Biochemist: How does a small protein grip a site that mixes exposed hydrophobic side chains, glycine-rich loops and charged groups? The target is a dinitrogenase iron-molybdenum cofactor biosynthesis domain-containing protein from Anaerolineae.

Target sequence: MRIAVTAKGAGLGAWLDADFARSLQVVIVGDDDRFEAWPNPFRTVEGNAAGLDLARRLLESGVNALITGDIAPEAQAMLEQAGVRVQHAERGSVLELVEAFRAAASIH

Starting 83-residue minibinder: SLKKKIYEILSKLSEDDKYQFARFMRFVVRREIIKAGDPDSISIEDLLKKLKYYDGGYYTPSFSDEELKKLLRLQIELVKEEL

In silico complex, binder last:
Amino acid sequence: MRIAVTAKGAGLGAWLDADFARSLQVVIVGDDDRFEAWPNPFRTVEGNAAGLDLARRLLESGVNALITGDIAPEAQAMLEQAGVRVQHAERGSVLELVEAFRAAASIH
Amino acid sequence: SLKKKIYEILSKLSEDDKYQFARFMRFVVRREIIKAGDPDSISIEDLLKKLKYYDGGYYTPSFSDEELKKLLRLQIELVKEEL
């Protein structure tokens, strides 16, 4: 399972970046806490296109879930229609948020 | 207090970064203690390696290995009081 988090930095200790479209980094956490990270290439794109561009990039990256803060409805819908679960959060490190997501998912 | 000692070592960081890094370290330490089932069996060297890997170069480059080990020992003691 590949879980993406929008983050302030490129590691599991980085804090949530709650602004999806303008987020600094995407951290993707896989099995055994293996992760990869890349800077958001669309954070300077004008208008509402930035969020849609990032959502498309996440779909291309093969993520199963996204943890983020504020996300535009059209970007969230794009992800959900493709089967990506979107979880909203307000605070926490990447690792903390991913563990909370995994715990909630195991309950059903 | 243990929290005061931790925050003194972190004093070069902003107030937000102190809170966030201290919280992250404690989360990592708690996870490792629970996995091991015995806080006295935790290798500080192994814990340091995991902390650096999970951190991904975000906080740990600001500190020496000795400072990080001291922080990790303090965090272990803090977690033991909570459990």

Structural biologist: It has to cover the greasy patches while finding partners for the polar groups it buries. Every structure and verdict on binding here comes from computation, not experiment.

Biochemist: The starting design is the incumbent, and each round edits the binder. What does Y19→E do in helix 2, where tyrosine lies against target W15?

Structural biologist: It ranks worse. Glutamate only grazes target R91, and probably cannot replace an aromatic ring against tryptophan.

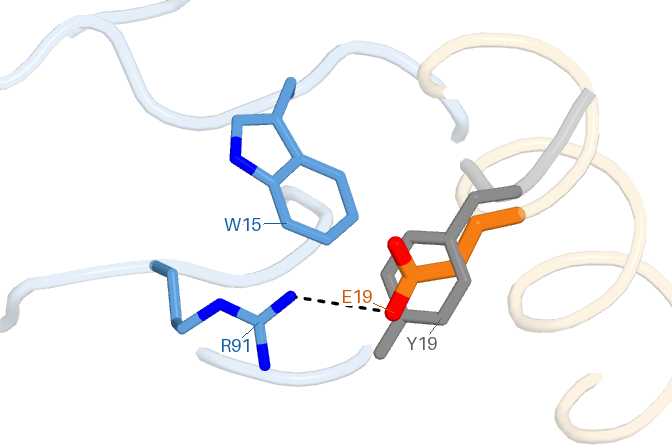
Y19→E near target W15 and R91, with the old side chain gray, the new one orange and target residues blue. Throughout, dashed lines are the polar contacts of just the one model drawn; the text goes by what most predictions agree on, which may be fewer bonds.

Biochemist: Its neighbor Q20 also rests on target W15. What about Q20→E?

Structural biologist: That is predicted to be strongly deleterious. The contact survives, so the cost may lie in placing a negative charge against the indole ring.

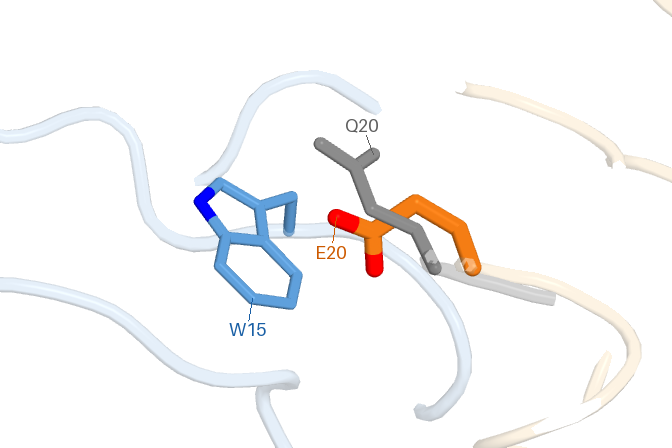
Q20→E beside target W15.

Biochemist: Next come F27→H and D55→S together. F27, in helix 2, covers target L95, E96 and E99; D55, in helix 3, brushes target G11 and G13.

Structural biologist: The pair ranks worse. Histidine keeps L95 and E96 and hydrogen-bonds to E99, serine still skims the glycines, and binder Y58 leaves target K8. A smaller, more polar ring may cover leucine poorly, but either edit could be responsible.

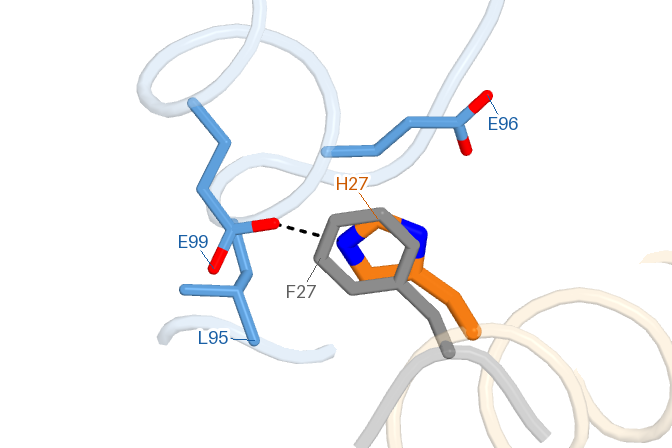
F27→H with target L95, E96 and E99.

Biochemist: R31, in helix 2, forms salt bridges with target D33 and E99 and touches L95. How does R31→Q fare?

Structural biologist: Far worse, and the binder has no reliable predicted placement. Losing the positive charge between those carboxylates is the likely cause.

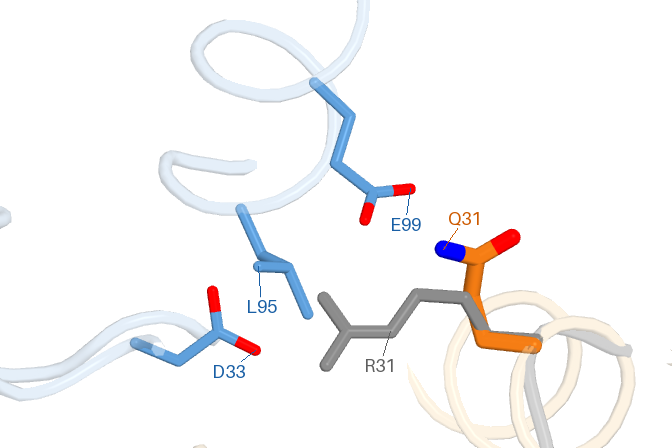
R31→Q, overlaid on the earlier design's pose, with target D33, L95 and E99.

Biochemist: On the same helix, R23 leans on target W15 and makes a salt bridge with E96. And R23→L?

Structural biologist: The edit is predicted to be highly deleterious. Leucine hardly reaches E96 and loses W15, although binder Y58 picks that ring up. Arginine presumably suits this spot by offering both a long packing surface and a charge.

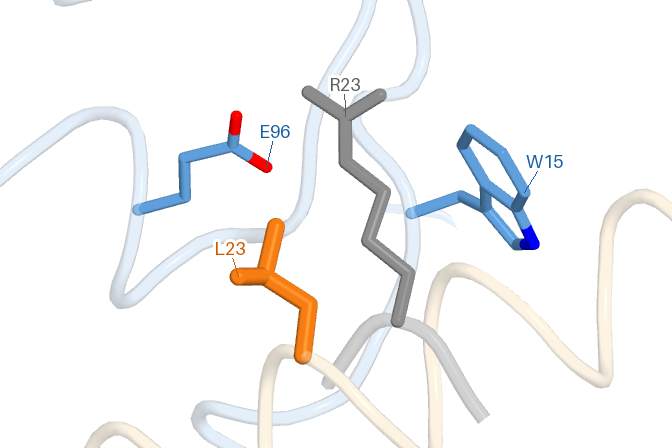
R23→L near target W15 and E96.

Biochemist: What if R23→Q replaces that arginine between target W15 and E96?

Structural biologist: It ranks far worse, with the docking too uncertain to read contacts from. Polarity alone apparently cannot stand in for arginine.

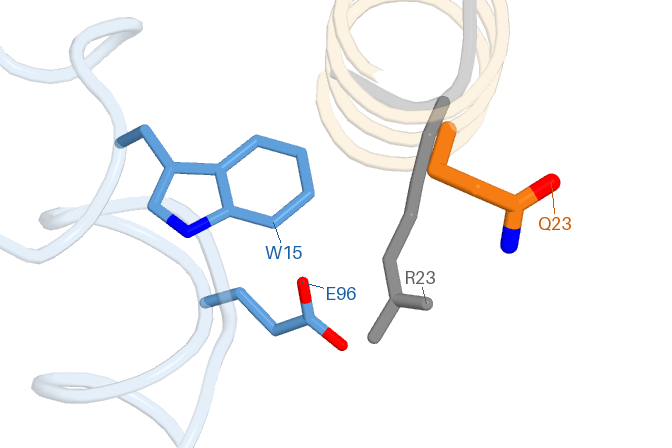
R23→Q near target W15 and E96.

Biochemist: Now R31→Q, at the bridge to target D33 and E99, comes with Y53→E, where helix 3 touches target F35.

Structural biologist: This ranks far below the incumbent, without a dependable pose. R31→Q alone already does that, so the round says little about position 53.

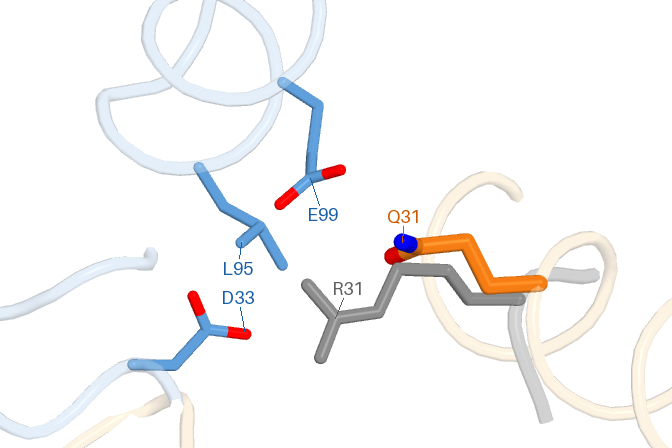
R31→Q with target D33, L95 and E99.

Biochemist: F24, in helix 2, nestles against target L12, G13 and L95. What happens with F24→W?

Structural biologist: The prediction is deleterious. Tryptophan keeps L12 and G13, hydrogen-bonds to the L12 backbone and reaches target S93, but gives up L95. That hydrophobic contact may be worth more than the new bond.

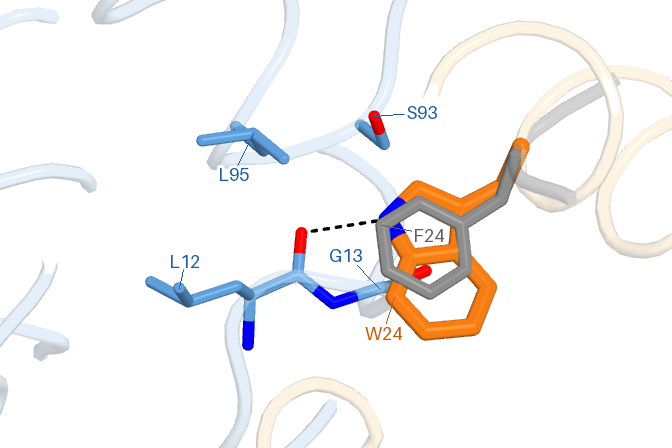
F24→W among target L12, G13, S93 and L95.

Biochemist: How about Q20→I with R23→H? Both old residues touch target W15, and R23 pairs with E96.

Structural biologist: Together they rank worse. Both replacements meet W15 and histidine hydrogen-bonds to E96, but the salt bridge is gone, and binder Y58 loses target K8 and A14. The missing charge is a plausible cause, though the edits cannot be separated.

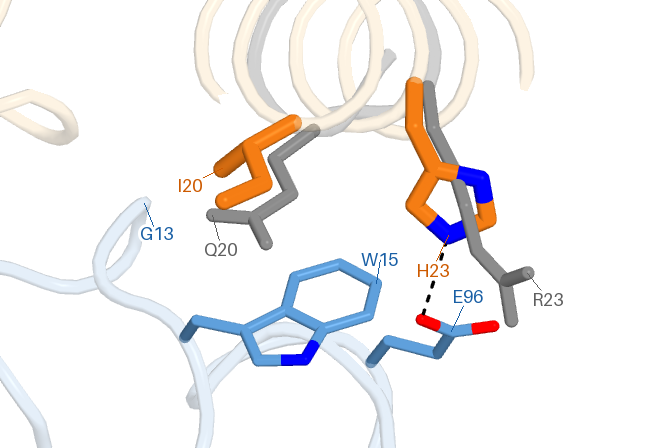
Q20→I and R23→H with target G13, W15 and E96.

Biochemist: G56, in the loop after helix 3, has only glancing contact with target A10, G11 and F35. What does G56→V do?

Structural biologist: It ranks better and becomes the incumbent. Valine settles against G11 and F35, probably filling space that glycine leaves empty. Binder Y53 gains a hydrogen bond to the target D33 backbone, F24 reaches target S93 and Y54 meets target L95, while Y58 lets go of target K8, G9 and A14.

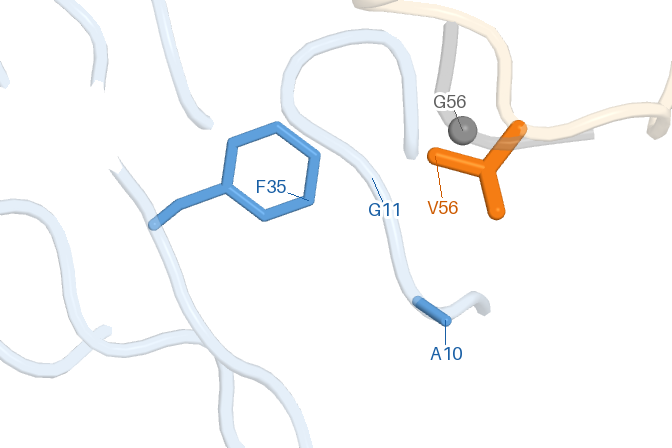
G56→V near target A10, G11 and F35.

Biochemist: On that background, what does Q20→E do at the contact with target W15?

Structural biologist: It again ranks worse, though less drastically. The contact persists, consistent with the charge being the trouble.

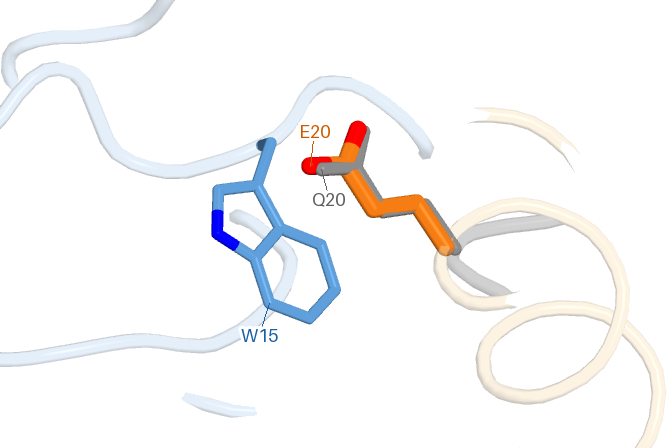
Q20→E next to target W15.

Biochemist: D55 now has no consistent partner on the target. What comes of D55→M?

Structural biologist: It is predicted to be beneficial and is carried forward. Methionine lies against target G13, and binder Y58 regains target G9. A flexible nonpolar chain likely covers exposed glycine backbone more comfortably than a carboxylate.

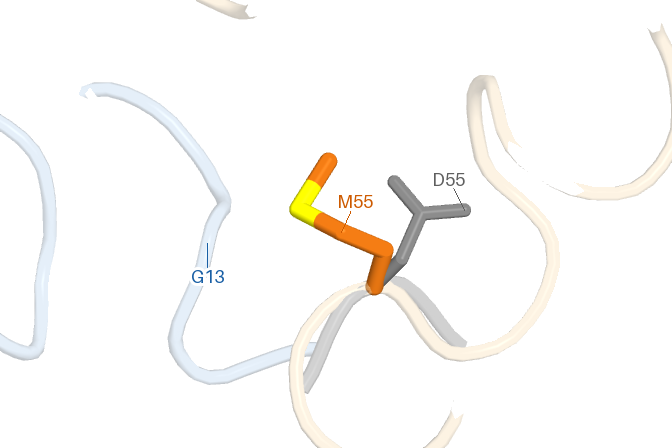
D55→M beside target G13.

Biochemist: And F24→Y, where the ring now touches target L12, G13, S93 and L95?

Structural biologist: That ranks far worse. The contacts are unchanged and do not explain it; perhaps the hydroxyl is buried without a partner.

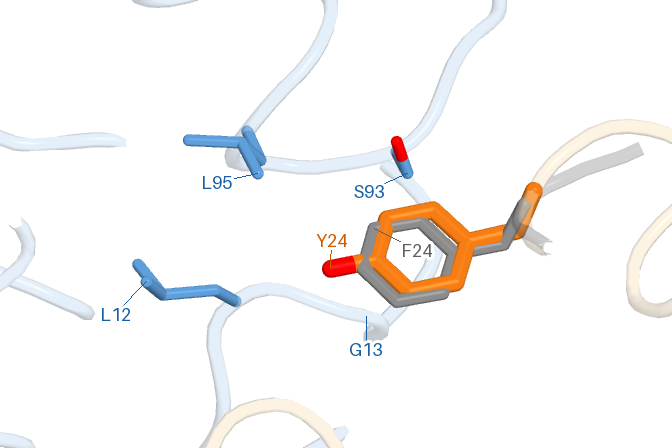
F24→Y among target L12, G13, S93 and L95.

Biochemist: This round combines F27→Y, over target L95, E96 and E99, with P61→S, at a loop position lacking any lasting target contact.

Structural biologist: The combination ranks better, so both edits join the incumbent. Tyrosine keeps those partners and adds a hydrogen bond to E99, while serine stays off the target. A full-sized ring with a polar tip may suit this mixed patch, but P61→S could contribute by altering the loop.

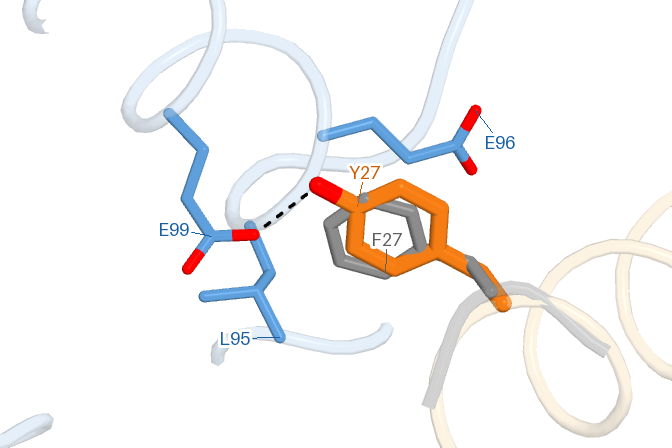
F27→Y with target L95, E96 and E99.

Biochemist: What about R23→I with R31→K? R23 touches target W15 and pairs with E96, near the like-charged R91; R31 bridges target D33 and E99 and touches L95.

Structural biologist: They are predicted to be strongly deleterious. Isoleucine keeps only W15, and lysine pairs with E99 but misses D33 and L95. The lost salt bridges probably matter, though neither edit is isolated.

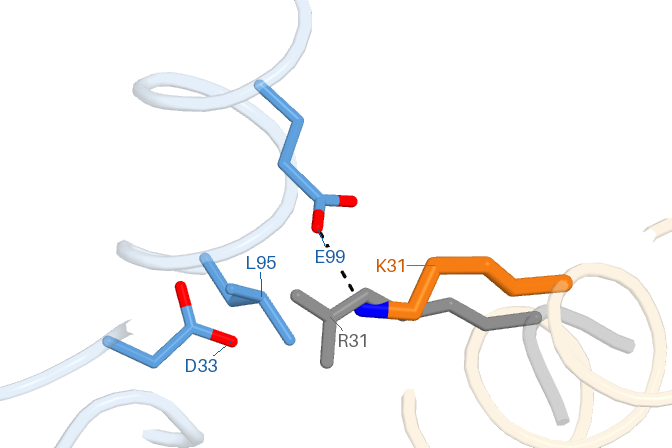
R31→K with target D33, L95 and E99.

Biochemist: How does F24→M fare against the phenylalanine's partners, target L12, G13, S93 and L95?

Structural biologist: It ranks far worse. Methionine retains only G13 and L95, suggesting that this spot needs the ring's shape as well as hydrophobicity.

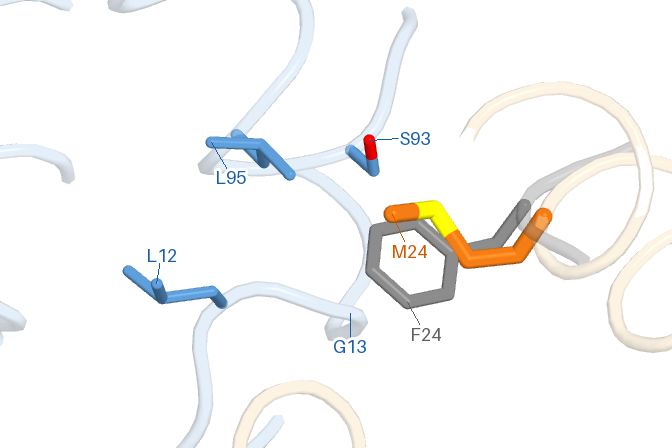
F24→M among target L12, G13, S93 and L95.

Biochemist: Take F24→W at that same spot, plus Y54→H in helix 3. Y54 makes backbone hydrogen bonds with target L12 and G13, rests on L12 and D33, and hydrogen-bonds to D33.

Structural biologist: The result ranks far worse. Tryptophan touches only G13 and S93, histidine holds only L12, and binder Y53 and V56 lose target D33 and F35, respectively. The whole patch seems to loosen, but F24→W is unfavorable alone in an earlier round, so histidine's share is unclear.

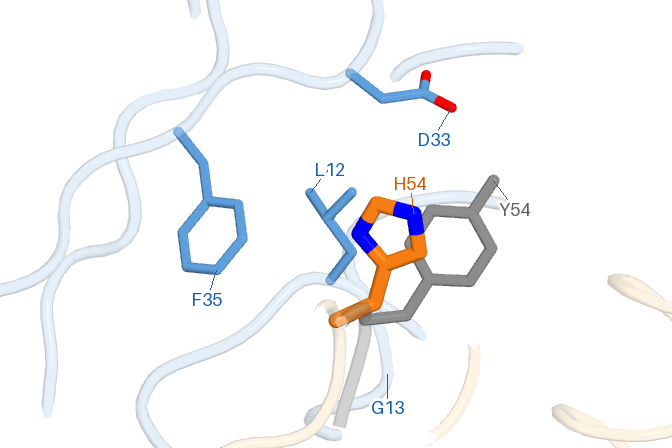
Y54→H with target L12, G13, D33 and F35.

Biochemist: Which design comes out on top?

Structural biologist: The one carrying G56→V, D55→M, F27→Y and P61→S. It ranks far better than the start, with a confidently predicted interface.

Final sequence: SLKKKIYEILSKLSEDDKYQFARFMRYVVRREIIKAGDPDSISIEDLLKKLKYYMVGYYTSSFSDEELKKLLRLQIELVKEEL

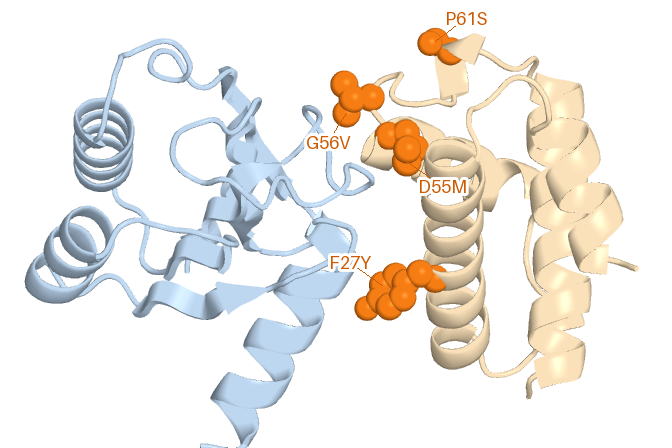
The final complex, with the target pale blue, the binder pale orange and side chains that differ from the start as orange spheres.

Biochemist: So what does this target want from a binder?

Structural biologist: On helix 2, the predictions favor arginines at 23 and 31, reaching target E96 and the D33 and E99 pair. They favor Y19 and neutral Q20 against target W15, and phenylalanine at 24 between target L12 and L95. Tyrosine at 27 fits over target L95 and E99, though its gain comes paired with P61→S.

Around helix 3, they favor nonpolar side chains: methionine at 55 over target G13 and valine at 56 against target F35. The best design also keeps Y53 and Y54, which hydrogen-bond to target D33, with the Y54 backbone bonded to the L12 and G13 loop; neither is varied alone.

The predictions disfavor glutamate beside target W15, replacing either arginine, and tryptophan, tyrosine or methionine at 24. An added hydrogen bond does not appear to make up for lost hydrophobic cover or a lost salt bridge.